# Editing a nanobody against a YerC/YecD protein

The target was a TrpR-like protein, YerC/YecD, from the Parcubacteria group; the sequence used may represent a single domain.

Target sequence: MPRSKPQHMSLQERNKLLEEFWITLALLKNKNSIRNFLKDLLSETEAVMLARRLKIAELIHAGWSYDKIERKMHTSPATIASVHAWLDGGFGGYLESIMKLKEWKRERDRRGGADTKN

Starting nanobody, 121 residues: QVQLQESGGGLVQPGGSLRLSCAASGRISSILAMSWFRQAPGKEREFVAVALWSGGNTFYADSVQGRFTVSRDDAKNTVYLQMNSLKPEDTAVYYCAIITPDSPFPDYDYWGQGTQVTVSA

The predicted pose of the binder on its target:
Amino acid sequence: MPRSKPQHMSLQERNKLLEEFWITLALLKNKNSIRNFLKDLLSETEAVMLARRLKIAELIHAGWSYDKIERKMHTSPATIASVHAWLDGGFGGYLESIMKLKEWKRERDRRGGADTKN
Amino acid sequence: QVQLQESGGGLVQPGGSLRLSCAASGRISSILAMSWFRQAPGKEREFVAVALWSGGNTFYADSVQGRFTVSRDDAKNTVYLQMNSLKPEDTAVYYCAIITPDSPFPDYDYWGQGTQVTVSA
């Protein structure tokens, strides 16, 4: 999917738009609010693309080989390498998100295990 | 704004070696990764190897693991591909690609023109 460049925006205008977008995401406090906003904003194709990149980052962090990730996710090695590059050298967003997701999964499994022990 | 120039391709016999180079030039604030891909006639372009700039890690396609080595020269914004134990199946045009923070997409936006590698008796 191609992206348009903001060719007619000043740096100041672009930064202001982005700042408000970051603030908006921070103000959505729960999964349902975030889902509703992102479903209004993104096509299904765009949303799946973003979700796949997060999963790829998680698998890289877990030590999976590129071949294994490619087969699991049905994605190109180019995409995997890109996600890996940003995981290692980017802004730290993937790693923070993966660690929070790991803790959420751990807590979910603890609750699920307790439920099944009735 | 970024140009990639591959070099070092050629004709080689099975079991032989070649070393490819790819130099990046133009407006480059930093590099996150440089990668090698290849495309045989009638086939899709496939990943070969990547050199990640932060952390220094390298990764390889299974088909070349143990035979190919990617390395980099940070001062020259250059990546190399040392290809040993070449097989006829390695015959392809080899392409270099780069990831930089300023790309419009968080993916490979800049590609070289390619260099031909032919492995035949």

The site was mostly helical, centred on target residues Pro77 to Gly89, with Tyr66 and the loop residues Gly90 and Phe91 nearby. Numbering runs sequentially along each chain rather than by an antibody scheme. All structures and binding effects here were computed, not measured. Each candidate carried edits to the nanobody and was compared with the incumbent, the best design up to that point.

## Candidate 1: p.Ile99Lys

With p.Ile99Lys in CDR3, predicted binding was reduced. The isoleucine had rested against target Ser82 and Trp86, whereas the lysine variant could not be placed reliably. A long, positively charged side chain apparently fitted this spot poorly.

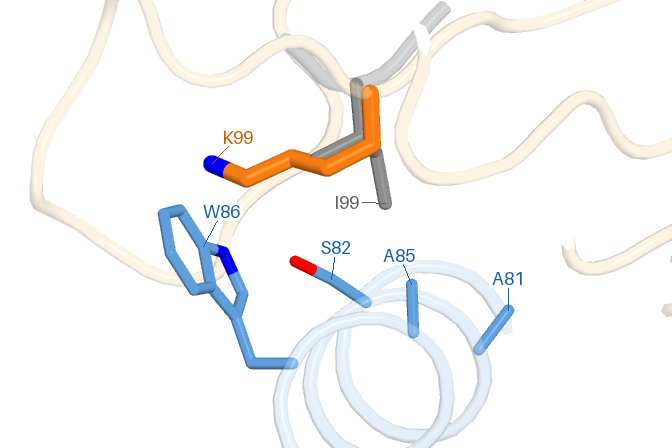
The p.Ile99Lys edit near target Ser82 and Trp86, with the old side chain gray, the new one orange and target residues blue. Each close-up shows one of several predicted models, with close polar atoms joined by dashes; the text counts only contacts that most of the models share.

## Candidate 2: p.Pro106Trp

The CDR3 edit p.Pro106Trp left predicted binding essentially unchanged. Proline had lain against target Trp86 and formed a backbone hydrogen bond to target Ser82. Tryptophan made no lasting contact, suggesting those interactions were dispensable. The starting design remained the incumbent.

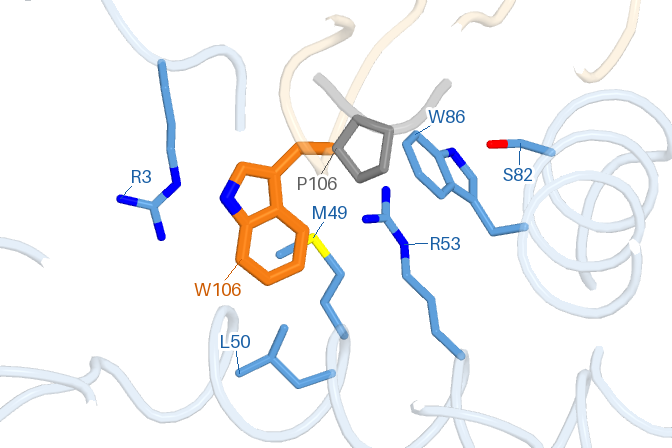
Close-up of p.Pro106Trp with target Arg53, Ser82 and Trp86.

## Candidate 3: p.Pro101Arg

Predicted affinity was higher with p.Pro101Arg, also in CDR3. Proline had only grazed target Trp86. Arginine hydrogen-bonded to the backbone of target Gly89 and leaned on Phe91, probably because its long chain could carry a hydrogen-bond donor out to that loop. This candidate became the incumbent.

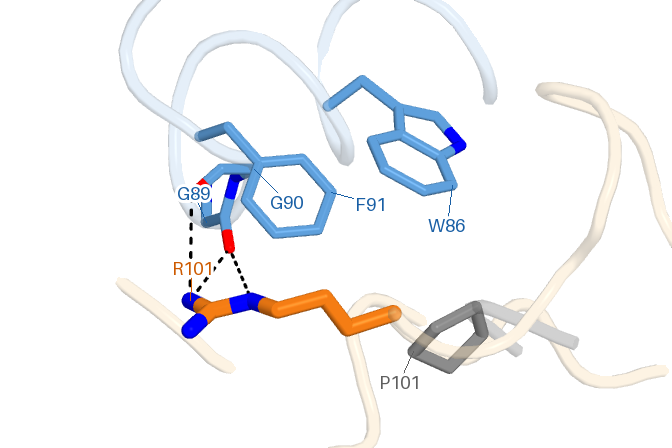
Close-up of p.Pro101Arg with target Trp86, Gly89, Gly90 and Phe91.

## Candidate 4: p.Ala33Leu, p.Thr100Val and p.Pro106Gly

Together, p.Ala33Leu, p.Thr100Val and p.Pro106Gly improved predicted binding. In CDR1, leucine covered target Ala81 and Ala85, where alanine had scarcely reached the latter. Valine, like threonine, only brushed target Trp86. Glycine exchanged proline's packing on that tryptophan for a backbone hydrogen bond to target Ser82.

Elsewhere, binder Phe105 met target Trp22, binder Tyr108 added contacts with target Ala78 and Ser82, and binder Ser54 lost a hydrogen bond. Better packing along the helix plausibly contributed, though no edit was isolated. All three were kept.

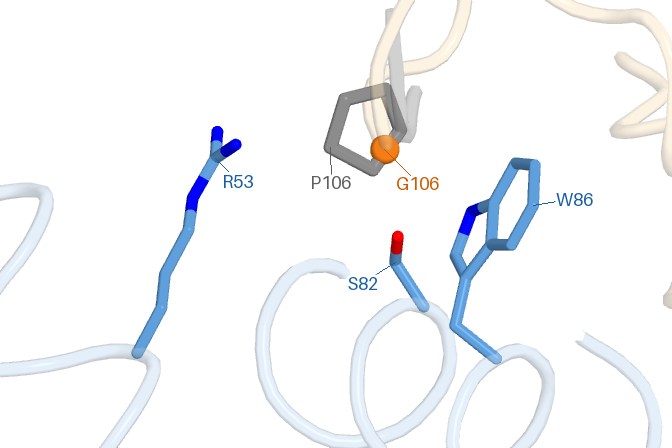
Close-up of p.Pro106Gly with target Arg53, Ser82 and Trp86.

## Candidate 5: p.Ile99Glu

Predicted affinity was lower with p.Ile99Glu. Glutamate replaced isoleucine's packing on target Ser82 and Trp86 with hydrogen bonds to both. Burying a charge costs favorable interactions with water, and in these surroundings the bonds may not have repaid it. The edit was set aside.

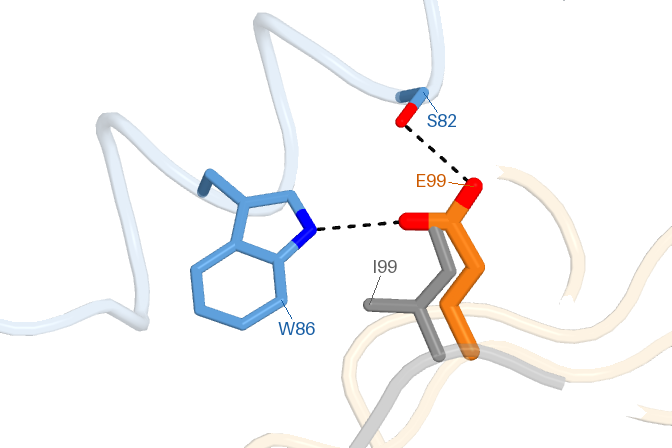
Close-up of p.Ile99Glu with target Ser82 and Trp86.

## Candidate 6: p.Leu33Thr, p.Gly106Ser and p.Tyr108Trp

The combination of p.Leu33Thr, p.Gly106Ser and p.Tyr108Trp was expected to hurt binding. Threonine kept contact with target Ala85 but lost Ala81, and serine lacked glycine's bond to target Ser82. Tryptophan retained the hydrogen bond to target Ala78 without packing against it. Any of these losses could have mattered, and the incumbent stood.

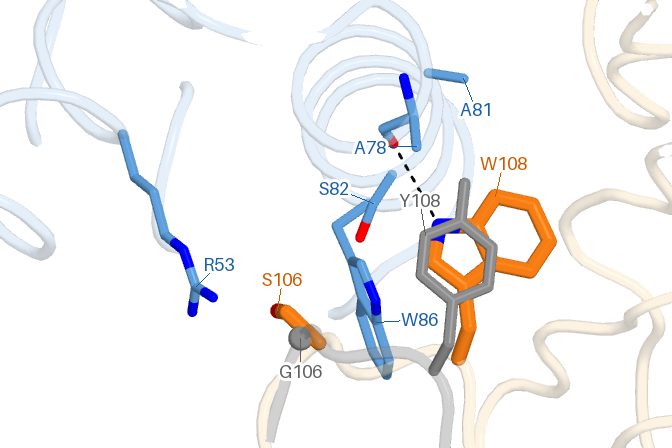
Close-up of p.Tyr108Trp and p.Gly106Ser with target Ala78, Ser82 and Trp86.

## Candidate 7: p.Phe59Glu

In CDR2, p.Phe59Glu made little difference to predicted affinity. Glutamate lay against target Tyr66 as phenylalanine had, and binder Asn57 picked up target His84. An aromatic ring seemed unnecessary here, but the edit was not retained.

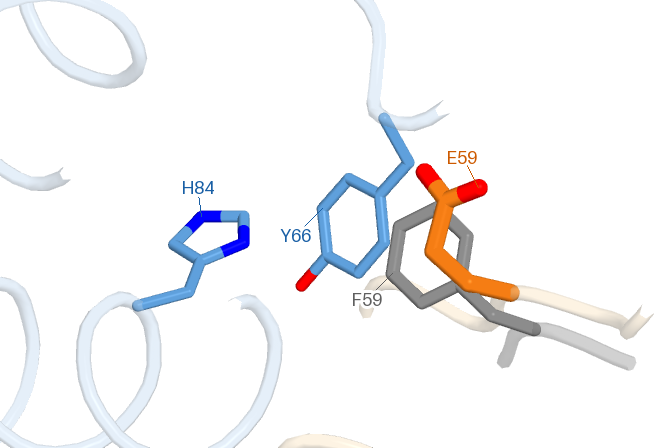
Close-up of p.Phe59Glu with target Tyr66 and His84.

## Candidate 8: p.Leu52Ser, p.Ser54Lys and p.Tyr108Asn

Predicted binding was sharply reduced by p.Leu52Ser, p.Ser54Lys and p.Tyr108Asn. The leucine had covered target Ala81, His84 and Ala85, the serine had touched target Asp88, and the tyrosine had engaged target Ala78 and Ser82. No dependable binding orientation emerged, perhaps because two large packing groups were removed at once.

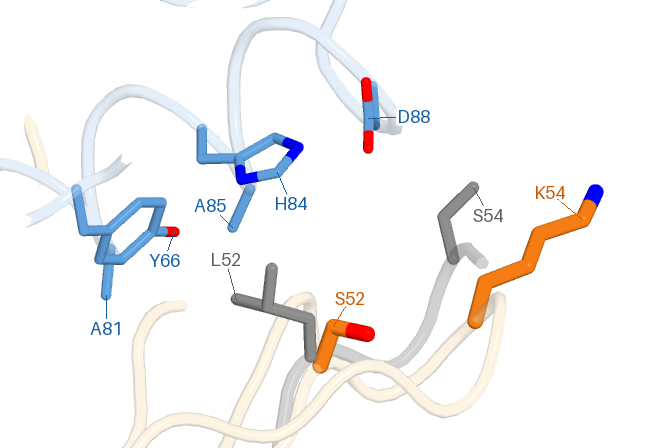
The p.Leu52Ser and p.Ser54Lys edits laid onto the earlier pose, with target Ala81, His84, Ala85 and Asp88.

## Candidate 9: p.Ile99Glu, p.Phe105Gly and p.Asp107Arg

The CDR3 edits p.Ile99Glu, p.Phe105Gly and p.Asp107Arg gave higher predicted affinity. Glutamate again hydrogen-bonded to target Ser82 and Trp86, while glycine gave up phenylalanine's contacts with target Leu18 and Trp22. Arginine sacrificed aspartate's salt bridge to target Arg53, leaving like charges close, but bonded to target Ser82 and lay against Trp86. Binder Arg101 also reached that tryptophan.

Since the glutamate alone had been unfavorable, context mattered. One inference was that replacing a nearby negative charge with a positive one made it easier to accommodate. This candidate became the incumbent.

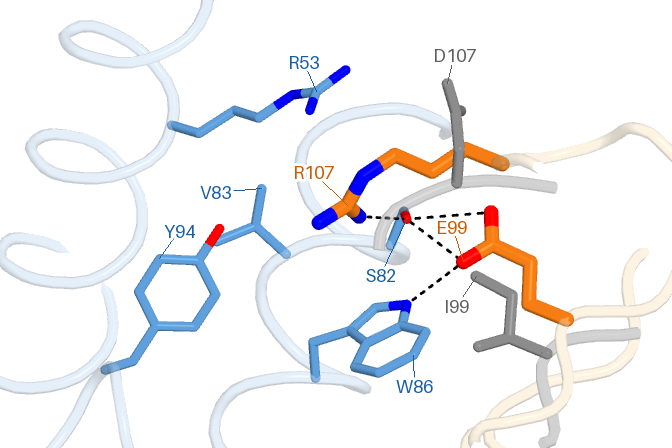
Close-up of p.Asp107Arg and p.Ile99Glu with target Arg53, Ser82 and Trp86.

## Candidate 10: p.Glu99Ile, p.Gly105Phe and p.Arg107Glu

With p.Glu99Ile, p.Gly105Phe and p.Arg107Glu, predicted affinity was lower. Isoleucine restored packing in place of hydrogen bonds, and phenylalanine's backbone bonded to target Arg53. The new glutamate, however, only skimmed the target's N-terminus. Losing the polar network around target Ser82 and Trp86 was a plausible cause, and the incumbent stayed.

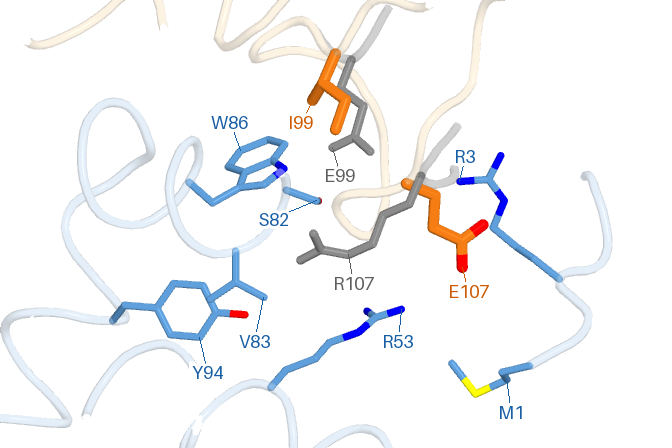
Close-up of p.Arg107Glu and p.Glu99Ile with target Arg53, Ser82 and Trp86.

## Candidate 11: p.Leu32Gly

The CDR1 edit p.Leu32Gly was expected to hurt binding severely. Leucine had nestled against target Trp86 and Gly89; with glycine, the complex had no reliable arrangement. This single edit suggested an important hydrophobic anchor, although added loop flexibility could also have contributed.

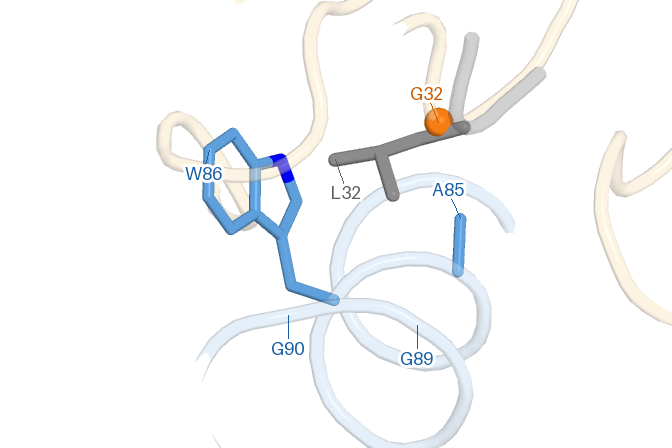
The p.Leu32Gly edit laid onto the earlier pose, with target Ala85, Trp86, Gly89 and Gly90.

## Candidate 12: p.Asp109Lys

Predicted binding was improved by p.Asp109Lys in CDR3. Neither side chain consistently touched the target, so direct contacts did not explain the gain. The pose shifted: binder Leu32 reached target Ala85, binder Arg101 bonded to the target Gly89 backbone, and binder Phe59 left target His84. Like-charge pairs also separated, binder Asp62 from target Asp67 and binder Arg107 from target Arg53, which may have helped. The edit was carried forward.

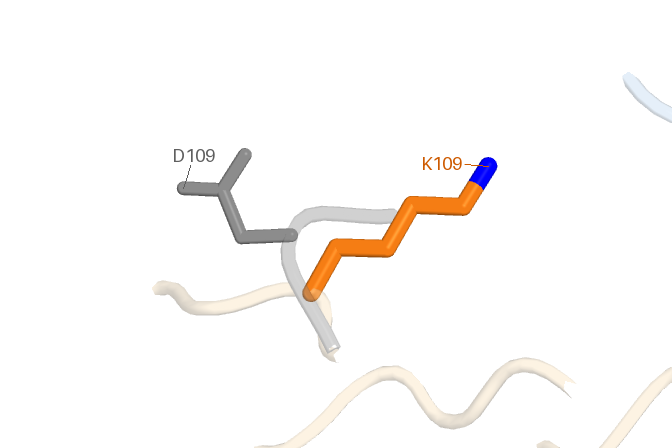
Close-up of p.Asp109Lys, with the old binder laid onto the new pose and no target residue close enough to draw.

## Candidate 13: p.Ser30Lys

Predicted affinity held about level with p.Ser30Lys in CDR1. Unlike serine, lysine reached the target, bonding to the Gly89 backbone, but binder Arg101 moved its own bond from there to target Gly90. The rearrangement apparently added little and was not kept.

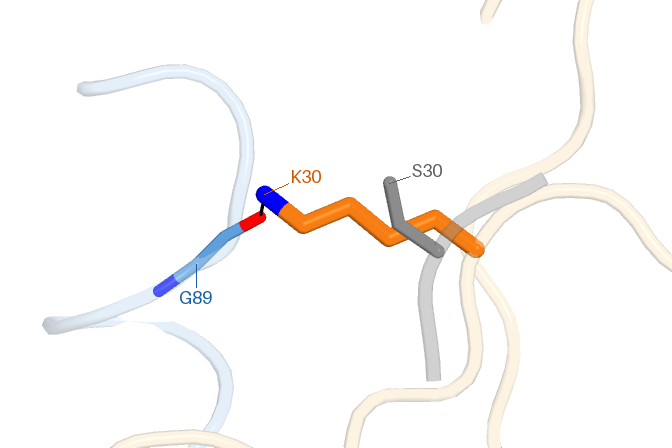
Close-up of p.Ser30Lys with target Gly89.

## Candidate 14: p.Gly56Ser

The CDR2 edit p.Gly56Ser was about neutral for predicted binding. Neither residue engaged the target, and a new hydrogen bond from binder Ser54 to target Asp88 brought no evident benefit. The incumbent remained.

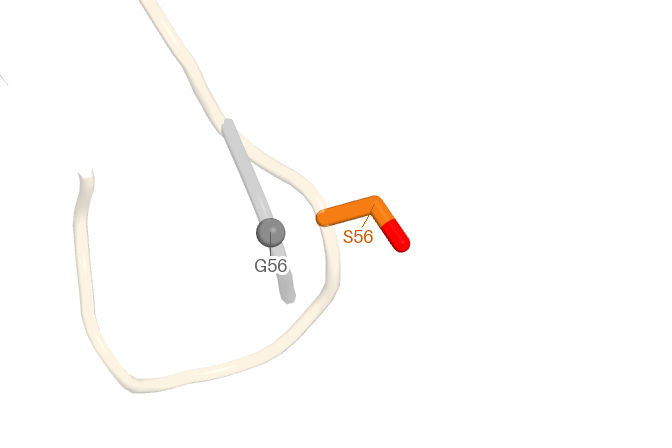
Close-up of p.Gly56Ser, with no target residue close enough to draw.

## Candidate 15: p.Leu52Pro, p.Asp102Asn and p.Ser103Thr

Predicted affinity was much lower with p.Leu52Pro, p.Asp102Asn and p.Ser103Thr. Proline lost leucine's hold on target Ala81, His84 and Ala85. The other two positions had made no stable contact, and only the asparagine now grazed target Phe91. As in candidate 8, removing binder Leu52 was a likely cause, though never tested alone.

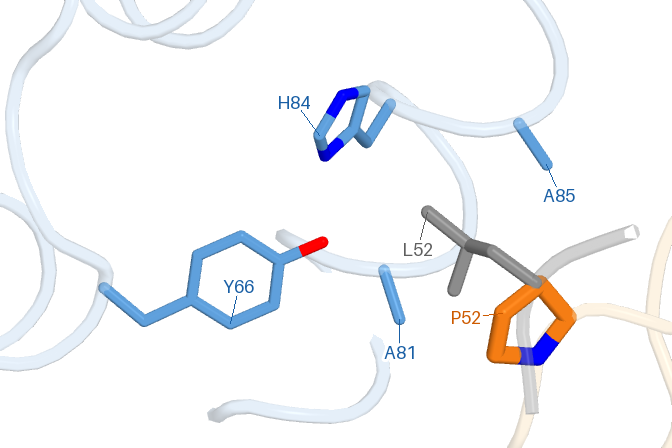
Close-up of p.Leu52Pro with target Ala81, His84 and Ala85.

## Candidate 16: p.Pro104Tyr

With p.Pro104Tyr in CDR3, predicted binding was effectively unchanged. Neither ring settled against the target, and binder Arg101 lost contacts with target Gly89 and Gly90 at no clear cost. The edit was dropped.

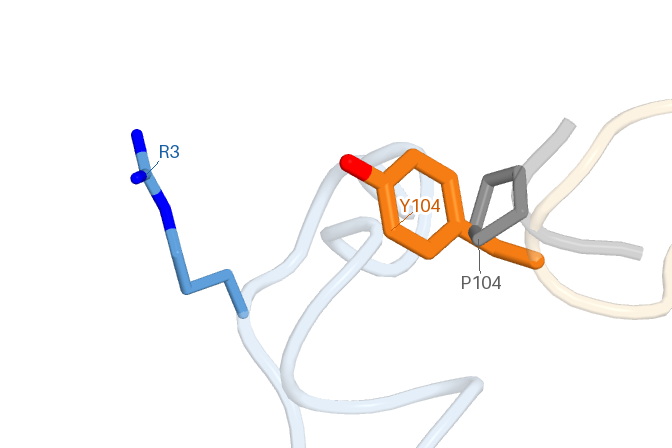
Close-up of p.Pro104Tyr with target Arg3.

## Candidate 17: p.Phe59Glu, p.Pro104Tyr and p.Tyr108Glu

Combining p.Phe59Glu, p.Pro104Tyr and p.Tyr108Glu left predicted affinity about the same. Binder Glu59 preserved the contact with target Tyr66, and binder Tyr104 found target Leu11. Binder Glu108 lost tyrosine's hydrogen bond to target Arg14, which seemed either minor or offset. The incumbent was retained.

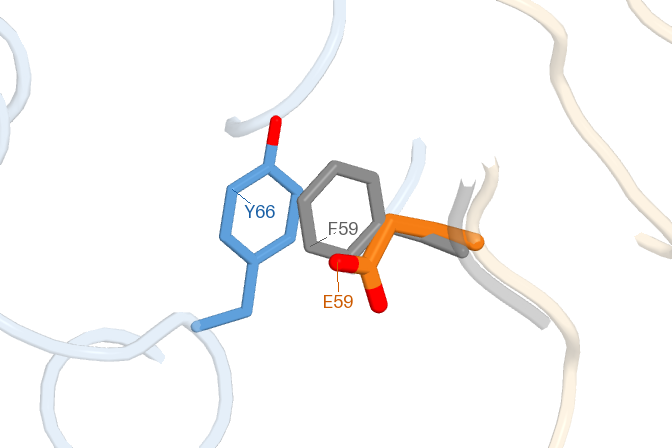
Close-up of p.Phe59Glu with target Tyr66.

## The final design

Candidate 12 was best overall, with a confidently modelled interface and far higher predicted affinity than the start. It carried p.Ala33Leu, p.Ile99Glu, p.Thr100Val, p.Pro101Arg, p.Phe105Gly, p.Pro106Gly, p.Asp107Arg and p.Asp109Lys.

Final sequence: QVQLQESGGGLVQPGGSLRLSCAASGRISSILLMSWFRQAPGKEREFVAVALWSGGNTFYADSVQGRFTVSRDDAKNTVYLQMNSLKPEDTAVYYCAIEVRDSPGGRYKYWGQGTQVTVSA

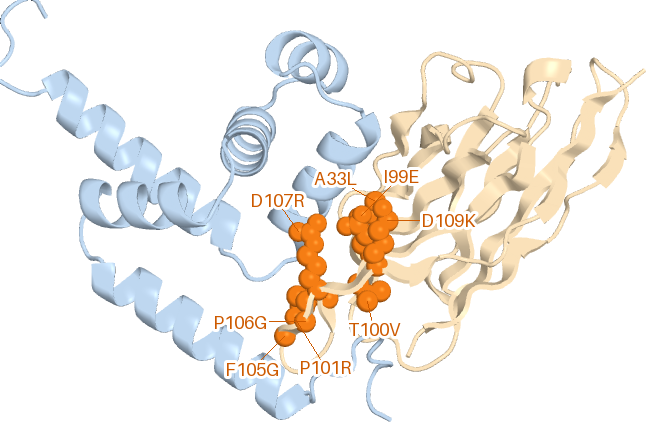
The final complex, with the target pale blue, the binder pale orange and side chains differing from the start as orange spheres.

## What this target wanted from a binder

The predictions favored hydrophobic cover along the target helix from Pro77 to Gly89. Binder Leu32, Leu33 and Leu52 provided it, alongside the unedited Phe37, Phe47 and Val50. They also favored a long hydrogen-bond donor, binder Arg101, reaching the target's Gly89 to Phe91 segment, and binder Glu99 together with Arg107 at target Ser82 and Trp86. Lysine was preferred to aspartate at binder position 109, apparently indirectly.

The changes to avoid, by these predictions, were stripping the side chain from binder Leu32, probably replacing Leu52 with serine or proline, and putting a charge at position 99 without accompanying changes. Binder positions 30, 56, 59 and 104 tolerated the substitutions tried, but offered no predicted gain.